User: What is the target?

Reply: It is a bacterial RelE/ParE family toxin from a type II toxin-antitoxin system. Its site here is a largely helical face mixing hydrophobic and polar side chains.

User: The target sequence is: MKPLRFHPSVQRDINEAMDHYASISDSLGEGFWIELQEALANIEGAPGSHHFDQSGLRRFNLDRFPYNVLYVILEDRIRVQVVRHNSRRPSFGVRRSNG

The starting nanobody is: QVQLVESGGGLVQPGGSLRLSCAASGFTFSKNFLYWVRQAPGKGPEWLSHMTSSGDTTKYTDSVKGRFTISRDNAKNTLYLQMNSLKPDDTAVYYCVAMLPYRIGETYWGQGTQVTVSS

Modelled complex:
């Protein structure tokens, strides 16, 4: 099973979402984090089972929260490329440089 | 530095009880989630339980539901696992694990505490 690795900018993606939901309530911030962790576990356990986005990267949509995760399967790892709001343009986060 | 220290393991007869503790430092305990995980010899890790920072949500794997209770004391930066009705199949090393939202991709494990259930 390939390990998850994260593009460095993904920490900012998560911080922005967490700060947004936590400003509304602690329960929403916690809810977002839990659902993201479930999404990441799903990606790690079955990385080839999710559809491709228009960008050519694989995509996992969160259920309760309007966010998606784009990722790529590499030889020795799975790289999470971006965690983004569904209203972002399709190219957002896709062409991030190597950290 | 993030530090997690488990304690409270030991040898106990089937049907007995133990309470595990995890003392945490190096991060804001009251704003973060912690997990109990166990690993039996020759098996992969089994994620047992976690609790949200507020205590609003607790989750348990099926093999421990109704027998194990997770709790936390944010004033003491300590996570607990009360284990009742212990069975030989519960024999494992028990770990406290942290995954922090503001340090994505980092998973912190304690050294573990051995629980042995044997007649």
């Amino acid at each position: 099973m390939k390990p998850l690795r994260f593009h460095p900018s993904v920490q900012r993606d998560i911080n922005e979402a967490m700060d947004h939901y936590a400003s509304i309530s602690d329960s929403l911030g916690e809810g977002f984090w839990i659902e993201l962790q479930e999404a990441l576990a799903n990606i790690e356990g079955a990385p080839g089972s999710h559809h491709f986005d228009q960008s050519g990267l694989r995509r996992f949509n969160l259920d309760r929260f309007p966010y998606n995760v784009l990722y790529v399967i590499l030889e020795d790892r799975i790289r999470v490329q971006v965690v983004r709001h569904n209203s972002r343009r399709p190219s957002f986060g896709v062409r991030r440089s190597n950290g | 530095q993030v530090q997690l220290v488990e304690s409270g393991g030991g040898l106990v007869q089937p049907g007995g009880s133990l309470r595990l503790s995890c003392a945490a430092s190096g991060f804001t305990f009251s704003k973060n989630f912690l997990y109990w995980v166990r690993q039996a010899p020759g098996k992969g890790p089994e994620w047992l339980s976690h609790m949200t920072s507020s205590g609003d949500t607790t989750k348990y794997t099926d093999s421990v539901k109704g027998r194990f209770t997770i709790s936390r004391d944010n004033a003491k930066n300590t996570l607990y696992l009360q284990m009742n009705s212990l069975k030989p199949d519960d024999t494992a090393v028990y770990y406290c694990v942290a995954m922090l939202p503001y340090r994505i991709g980092e998973t912190y494990w304690g050294q573990g505490t051995q629980v042995t259930v044997s007649s």

How do they meet?

Reply: All structures and outcomes here are computational predictions, and nothing is measured in an assay. Numbering is sequential along each chain, with no antibody scheme.

In the binder's CDR3, I104 rests against target F6, Q11, I14 and W33, P101 against target M18 and W33, and Y102 against target N15. Binder P101, R103 and I104 make backbone hydrogen bonds with target Q11. F33 in CDR1 covers target E30, W33 and I34, while in CDR2, T52 touches target E30 and S53 hydrogen-bonds to it.

This design is the initial baseline, the best so far, against which a step's binder edits are judged.

User: What happens with S to T at position 54, Y to F at 102 and I to Y at 104?

Reply: The variant is far less likely to bind, by the model, and has no reliable pose. Tyrosine may be too bulky for isoleucine's hydrophobic patch, though the edits cannot be separated.

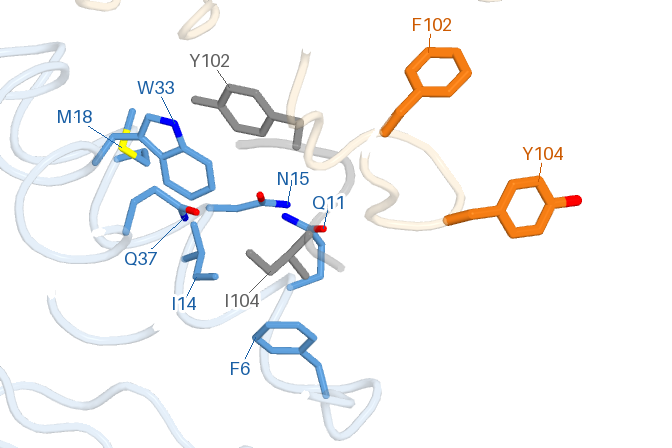
Y to F at 102 and I to Y at 104, overlaid on the baseline pose near target F6, N15 and W33, with old side chains gray, new ones orange and target residues blue. Only one of the repeated predictions is pictured each time, with dashes for its possible hydrogen bonds; the text goes by what most predictions agree on, which may be fewer bonds.

User: And F to E at position 33, with G to A at 105?

Reply: This is expected to hurt, leaving the placement uncertain. Glutamate replaces a ring beside target E30 and might be repelled. Binder G105 only grazes target F6.

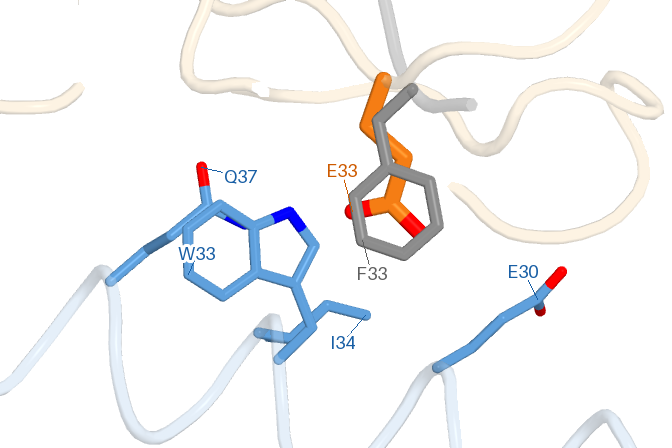
F to E at 33, near target E30, W33 and I34.

User: What about F to Y at position 33 and I to W at 104?

Reply: The pair is predicted to be severely damaging. Both enlarge side chains already against target W33, so crowding could explain why no clear pose emerges.

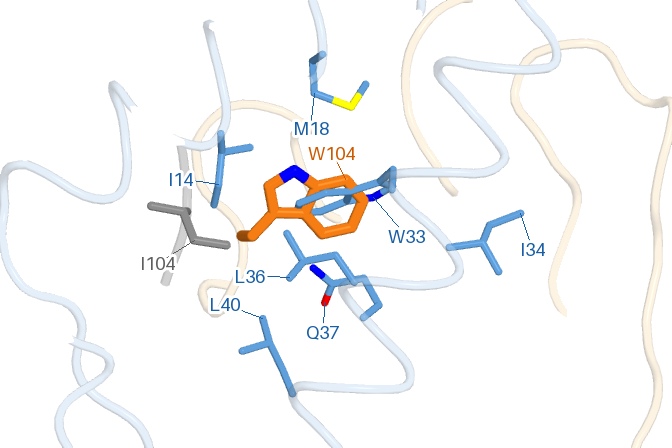
I to W at 104, overlaid on the baseline pose near target I14, W33 and L40.

User: S to R at position 54, with M to G at 99?

Reply: It underperforms badly in silico, without a dependable pose. Binder S54 has no stable contact and M99 only brushes target W33 and Q37, so the contacts offer little explanation.

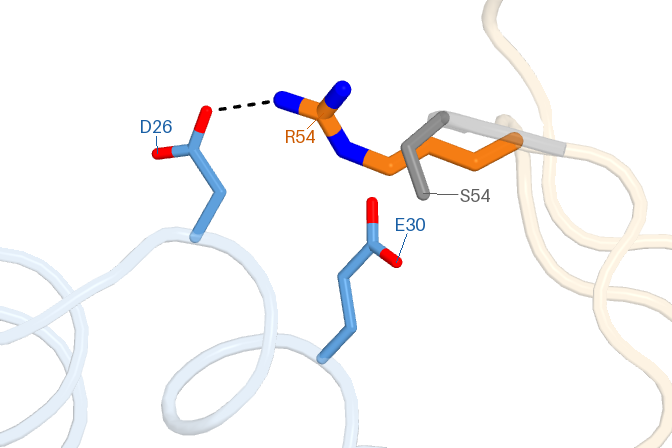
S to R at 54, near target D26 and E30.

User: How about Y to F at position 35, S to Q at 53 and R to E at 103?

Reply: Binding becomes much less likely, by the model, and the pose is unresolved. Binder Y35 has no lasting contact, but longer glutamine may miss serine's hydrogen bond to target E30.

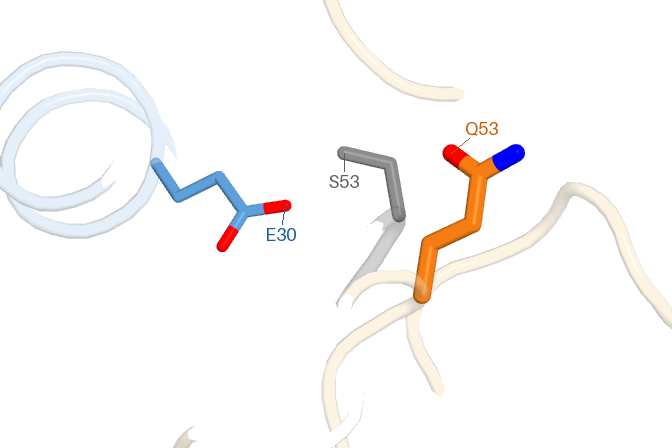
S to Q at 53, beside target E30.

User: Take F to Y at position 33, S to E at 54 and R to P at 103.

Reply: These are expected to hurt, and no new contacts can be trusted. Proline lacks an amide hydrogen and constrains the loop, possibly disturbing the backbone bond to target Q11.

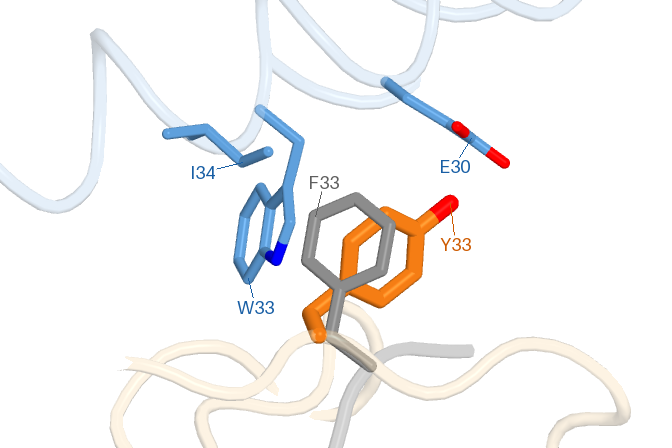
F to Y at 33, near target E30, W33 and I34.

User: What of D to G at position 56 and M to F at 99?

Reply: The variant underperforms in silico and docks ambiguously. Neither original residue contributes much contact, leaving the cause unclear.

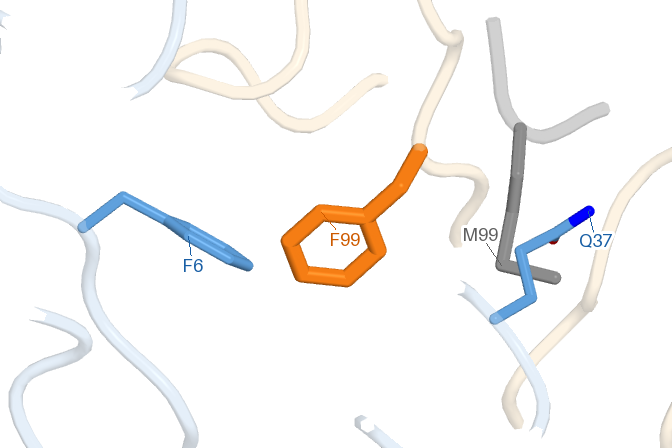
M to F at 99, near target F6 and Q37.

User: F to L at position 33, S to N at 53 and Y to P at 102?

Reply: The set is predicted to be damaging, with no settled pose. It alters binder residues touching target I34, E30 and N15, respectively, and any could be responsible.

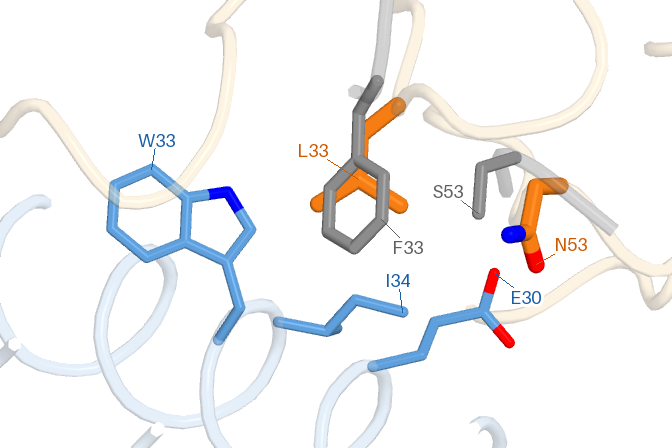
F to L at 33 and S to N at 53, near target E30, W33 and I34.

User: How do S to F at position 53, P to I at 101 and Y to F at 102 fare?

Reply: They make binding less likely, by the model, and the orientation uncertain. Both phenylalanines remove hydroxyls, and the loss at 53 may cost a hydrogen bond to target E30.

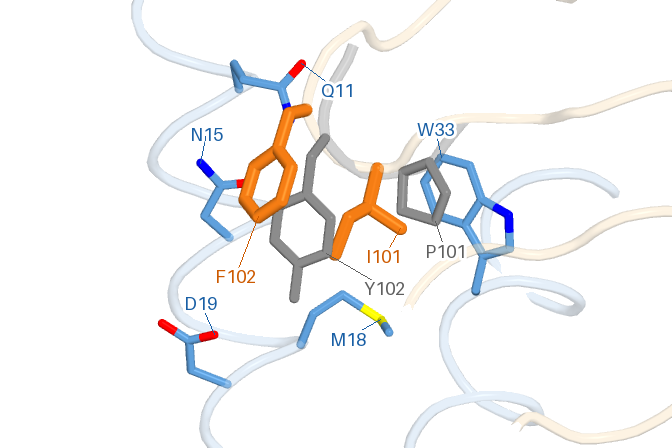
P to I at 101 and Y to F at 102, near target N15, M18 and W33.

User: And S to D at position 54, with P to G at 101?

Reply: These are expected to hurt, and the model finds no firm pose. Glycine gives up the ring touching target M18 and W33 and may loosen CDR3.

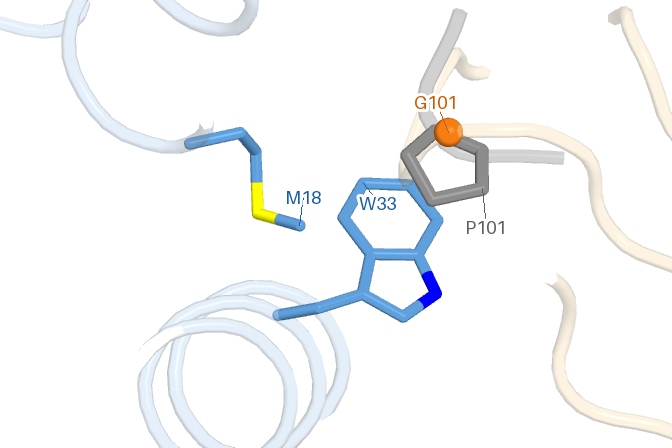
P to G at 101, overlaid on the baseline pose near target M18 and W33.

User: What about S to A at position 53 and I to T at 104?

Reply: Heavy damage is predicted, and the placement is unreliable. Alanine cannot make serine's side-chain bond to target E30, while threonine brings polarity to the patch around target F6 and I14.

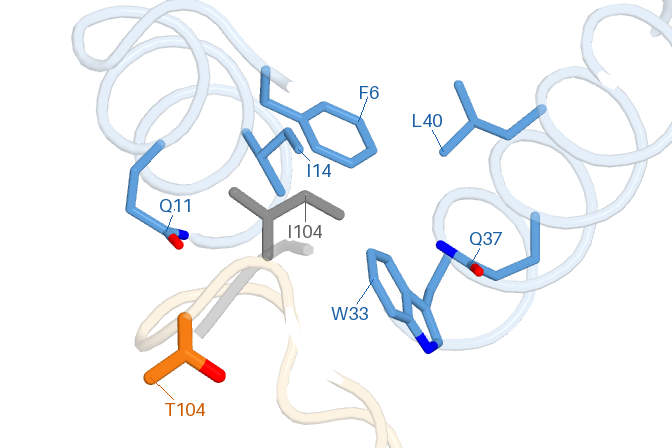
I to T at 104, overlaid on the baseline pose near target F6, I14 and W33.

User: M to F at position 99, P to R at 101 and T to S at 107?

Reply: This combination underperforms in silico, with no credible pose. Binder T107 has no consistent contact, but the other edits add bulk near target W33 and might jointly crowd it.

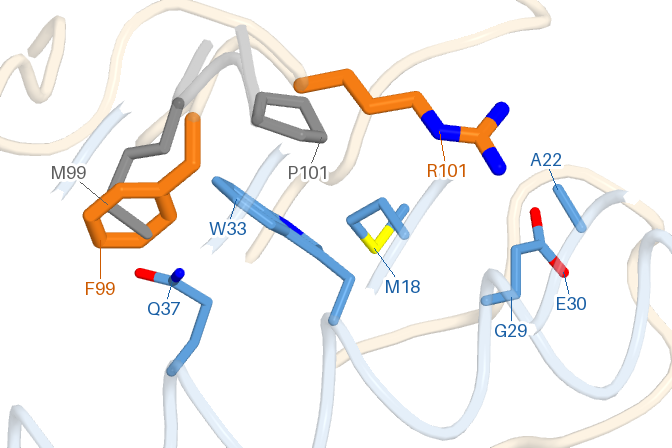
M to F at 99 and P to R at 101, near target M18, E30, W33 and Q37.

User: What comes of S to N at position 54 and Y to I at 102?

Reply: They are expected to hurt greatly, and the pose becomes doubtful. Branched, nonpolar isoleucine may be a poor substitute for tyrosine against target N15.

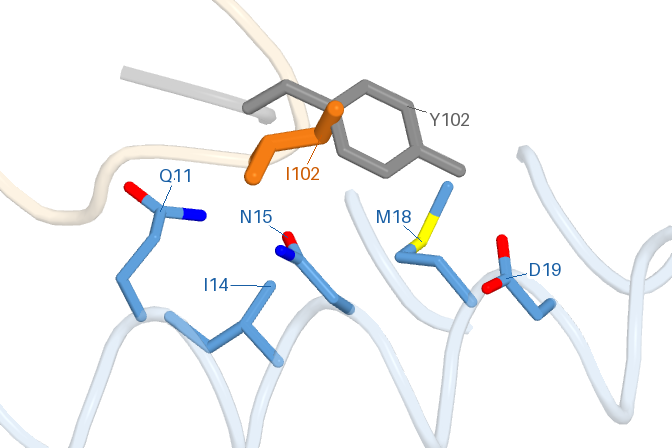
Y to I at 102, overlaid on the baseline pose near target Q11, N15 and D19.

User: Consider P to Y at position 101, I to T at 104 and G to P at 105.

Reply: The design is far less likely to bind, by the model, and lacks a clear pose. These edits may reshape the CDR3 stretch that bonds to target Q11.

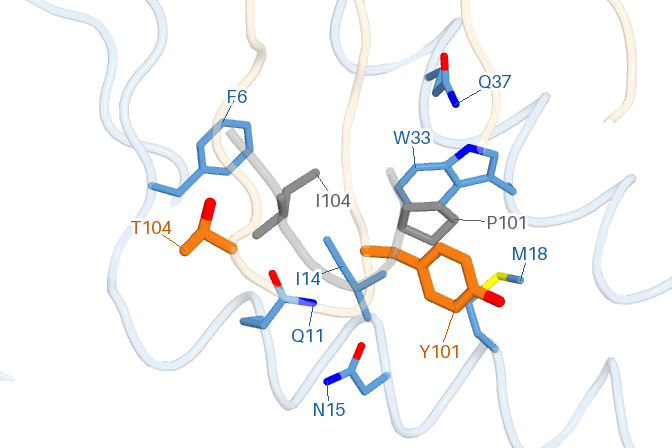
P to Y at 101 and I to T at 104, near target F6, Q11, M18 and W33.

User: S to G at position 54, P to G at 101 and I to L at 104?

Reply: The prediction is that they are damaging, with placement again uncertain. Leucine stays hydrophobic but branches differently, which could matter against target I14 and W33, as could the glycines' flexibility.

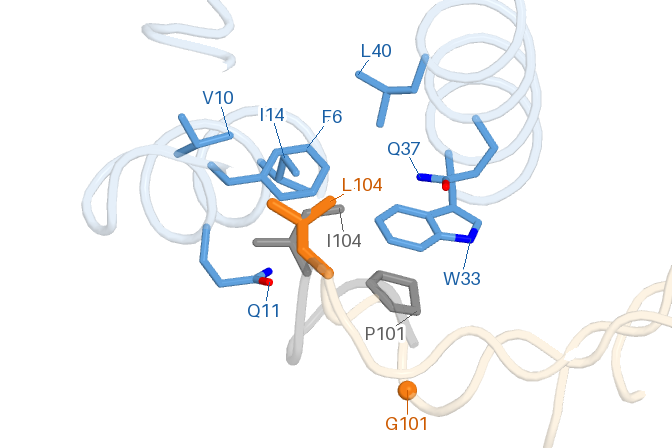
P to G at 101 and I to L at 104, near target F6, I14 and W33.

User: And F to W at position 33, with S to R at 54?

Reply: This underperforms sharply in silico and yields no trustworthy pose. The larger ring may not fit against target W33 and I34.

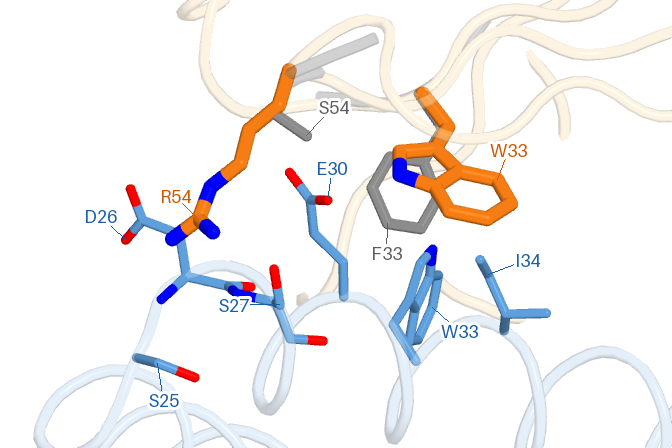
F to W at 33 and S to R at 54, overlaid on the baseline pose near target D26, E30 and W33.

User: How about P to S at position 101 and Y to W at 102?

Reply: These are predicted to be highly damaging, with no convincing pose. Less packing on target M18 or more bulk against target N15 might be responsible. The starting design remains the baseline.

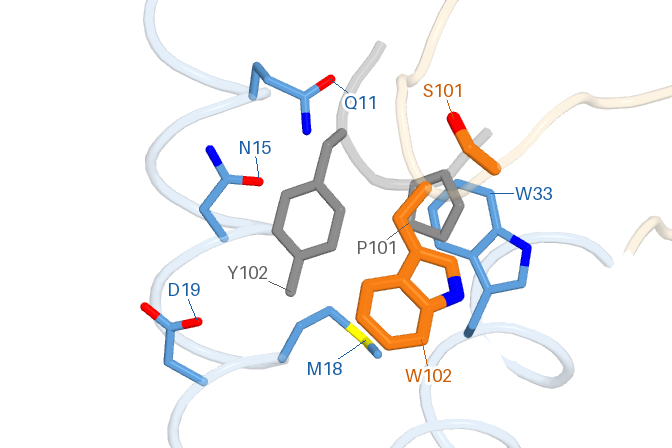
P to S at 101 and Y to W at 102, near target N15, M18 and W33.

User: What happens with F to V at position 33 and M to T at 99?

Reply: The design is far more likely to bind, by the model, and becomes the baseline. Valine keeps contact with target E30 and I34 but leaves target W33. Where methionine merely brushed that tryptophan, threonine nestles against it and forms a hydrogen bond.

The CDR3 contacts shift too. Binder Y102 gains packing on target M18, a backbone hydrogen bond with target Q11 and a bond to target D19's backbone. Binder P101 and I104 lose their backbone bonds to target Q11, and P101 leaves target M18. Smaller side chains may let the loop reseat, though neither edit is tested alone.

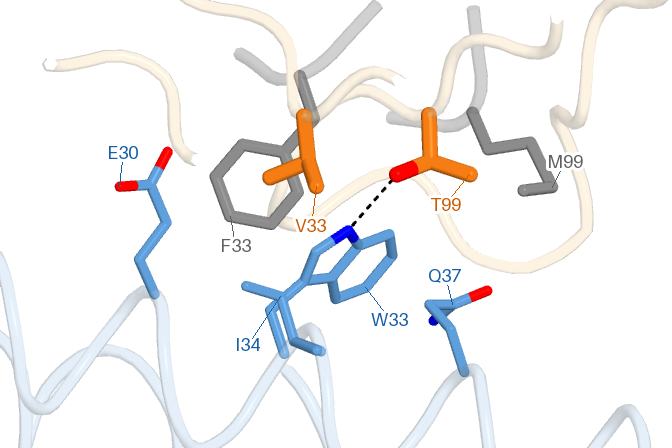
F to V at 33 and M to T at 99, near target E30, W33, I34 and Q37.

User: From there, T to N at position 52, P to R at 101 and R to M at 103?

Reply: This outperforms the baseline in silico, and all three edits are kept. Arginine trades proline's contact with target W33 for packing on target M18 and E30, plus salt bridges to target D26 and E30. Like their predecessors, binder N52 only skims target E30 and I34, and binder M103 target Q11 and W33.

Charge pairing is the plausible, though unisolated, cause. The same arginine underperformed in a variant with phenylalanines at binder 33 and 99, so its value may depend on its neighbours.

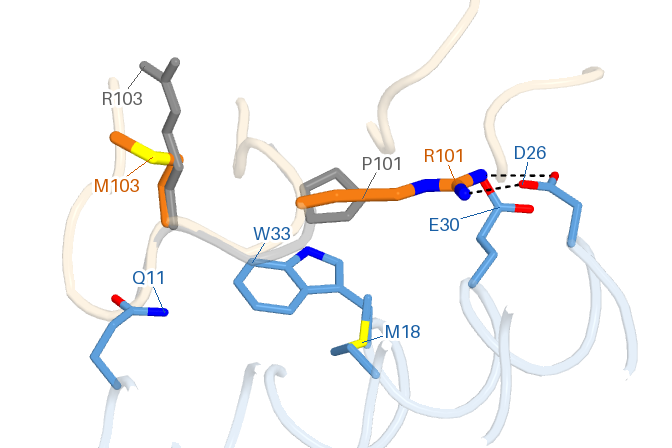
P to R at 101 and R to M at 103, near target Q11, M18, D26 and E30.

User: Which design is best overall?

Reply: That last one, carrying V33, N52, T99, R101 and M103. It far outperforms the start in silico, although confidence in its interface is moderate.

Its sequence is: QVQLVESGGGLVQPGGSLRLSCAASGFTFSKNVLYWVRQAPGKGPEWLSHMNSSGDTTKYTDSVKGRFTISRDNAKNTLYLQMNSLKPDDTAVYYCVATLRYMIGETYWGQGTQVTVSS

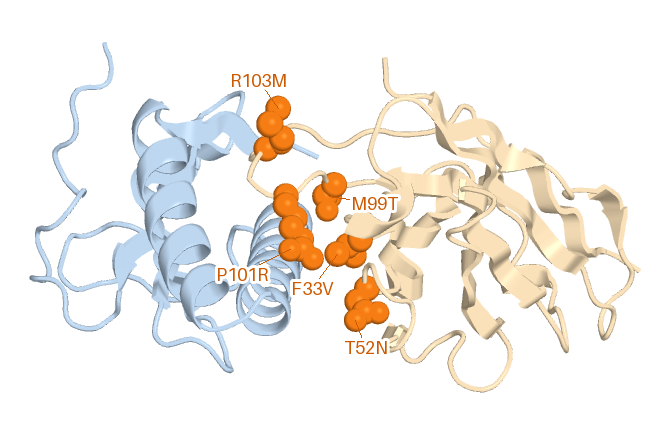
The final complex, with the target pale blue, the binder pale orange and side chains differing from the start as orange spheres.

User: So what does this target want from a binder?

Reply: The predictions favor a compact pair at binder 33 and 99: valine against target I34, and threonine hydrogen-bonding to target W33. Alongside these, they favor a long, positive side chain at 101, reaching target D26 and E30.

They also favor keeping binder I104 on the patch around target F6, I14 and W33, Y102 for packing and hydrogen bonding along target Q11 to D19, and S53 for bonding to target E30. Unedited binder residues add support: K59 forms a salt bridge with target E38, H50 touches target I34, and framework P45 meets target M1.

The predictions argue against large rings at binder 33 or 99 and against replacing S53, Y102 or I104, and no variant edited at 54 improves. Since edits always come in groups, these preferences are inferences from combinations.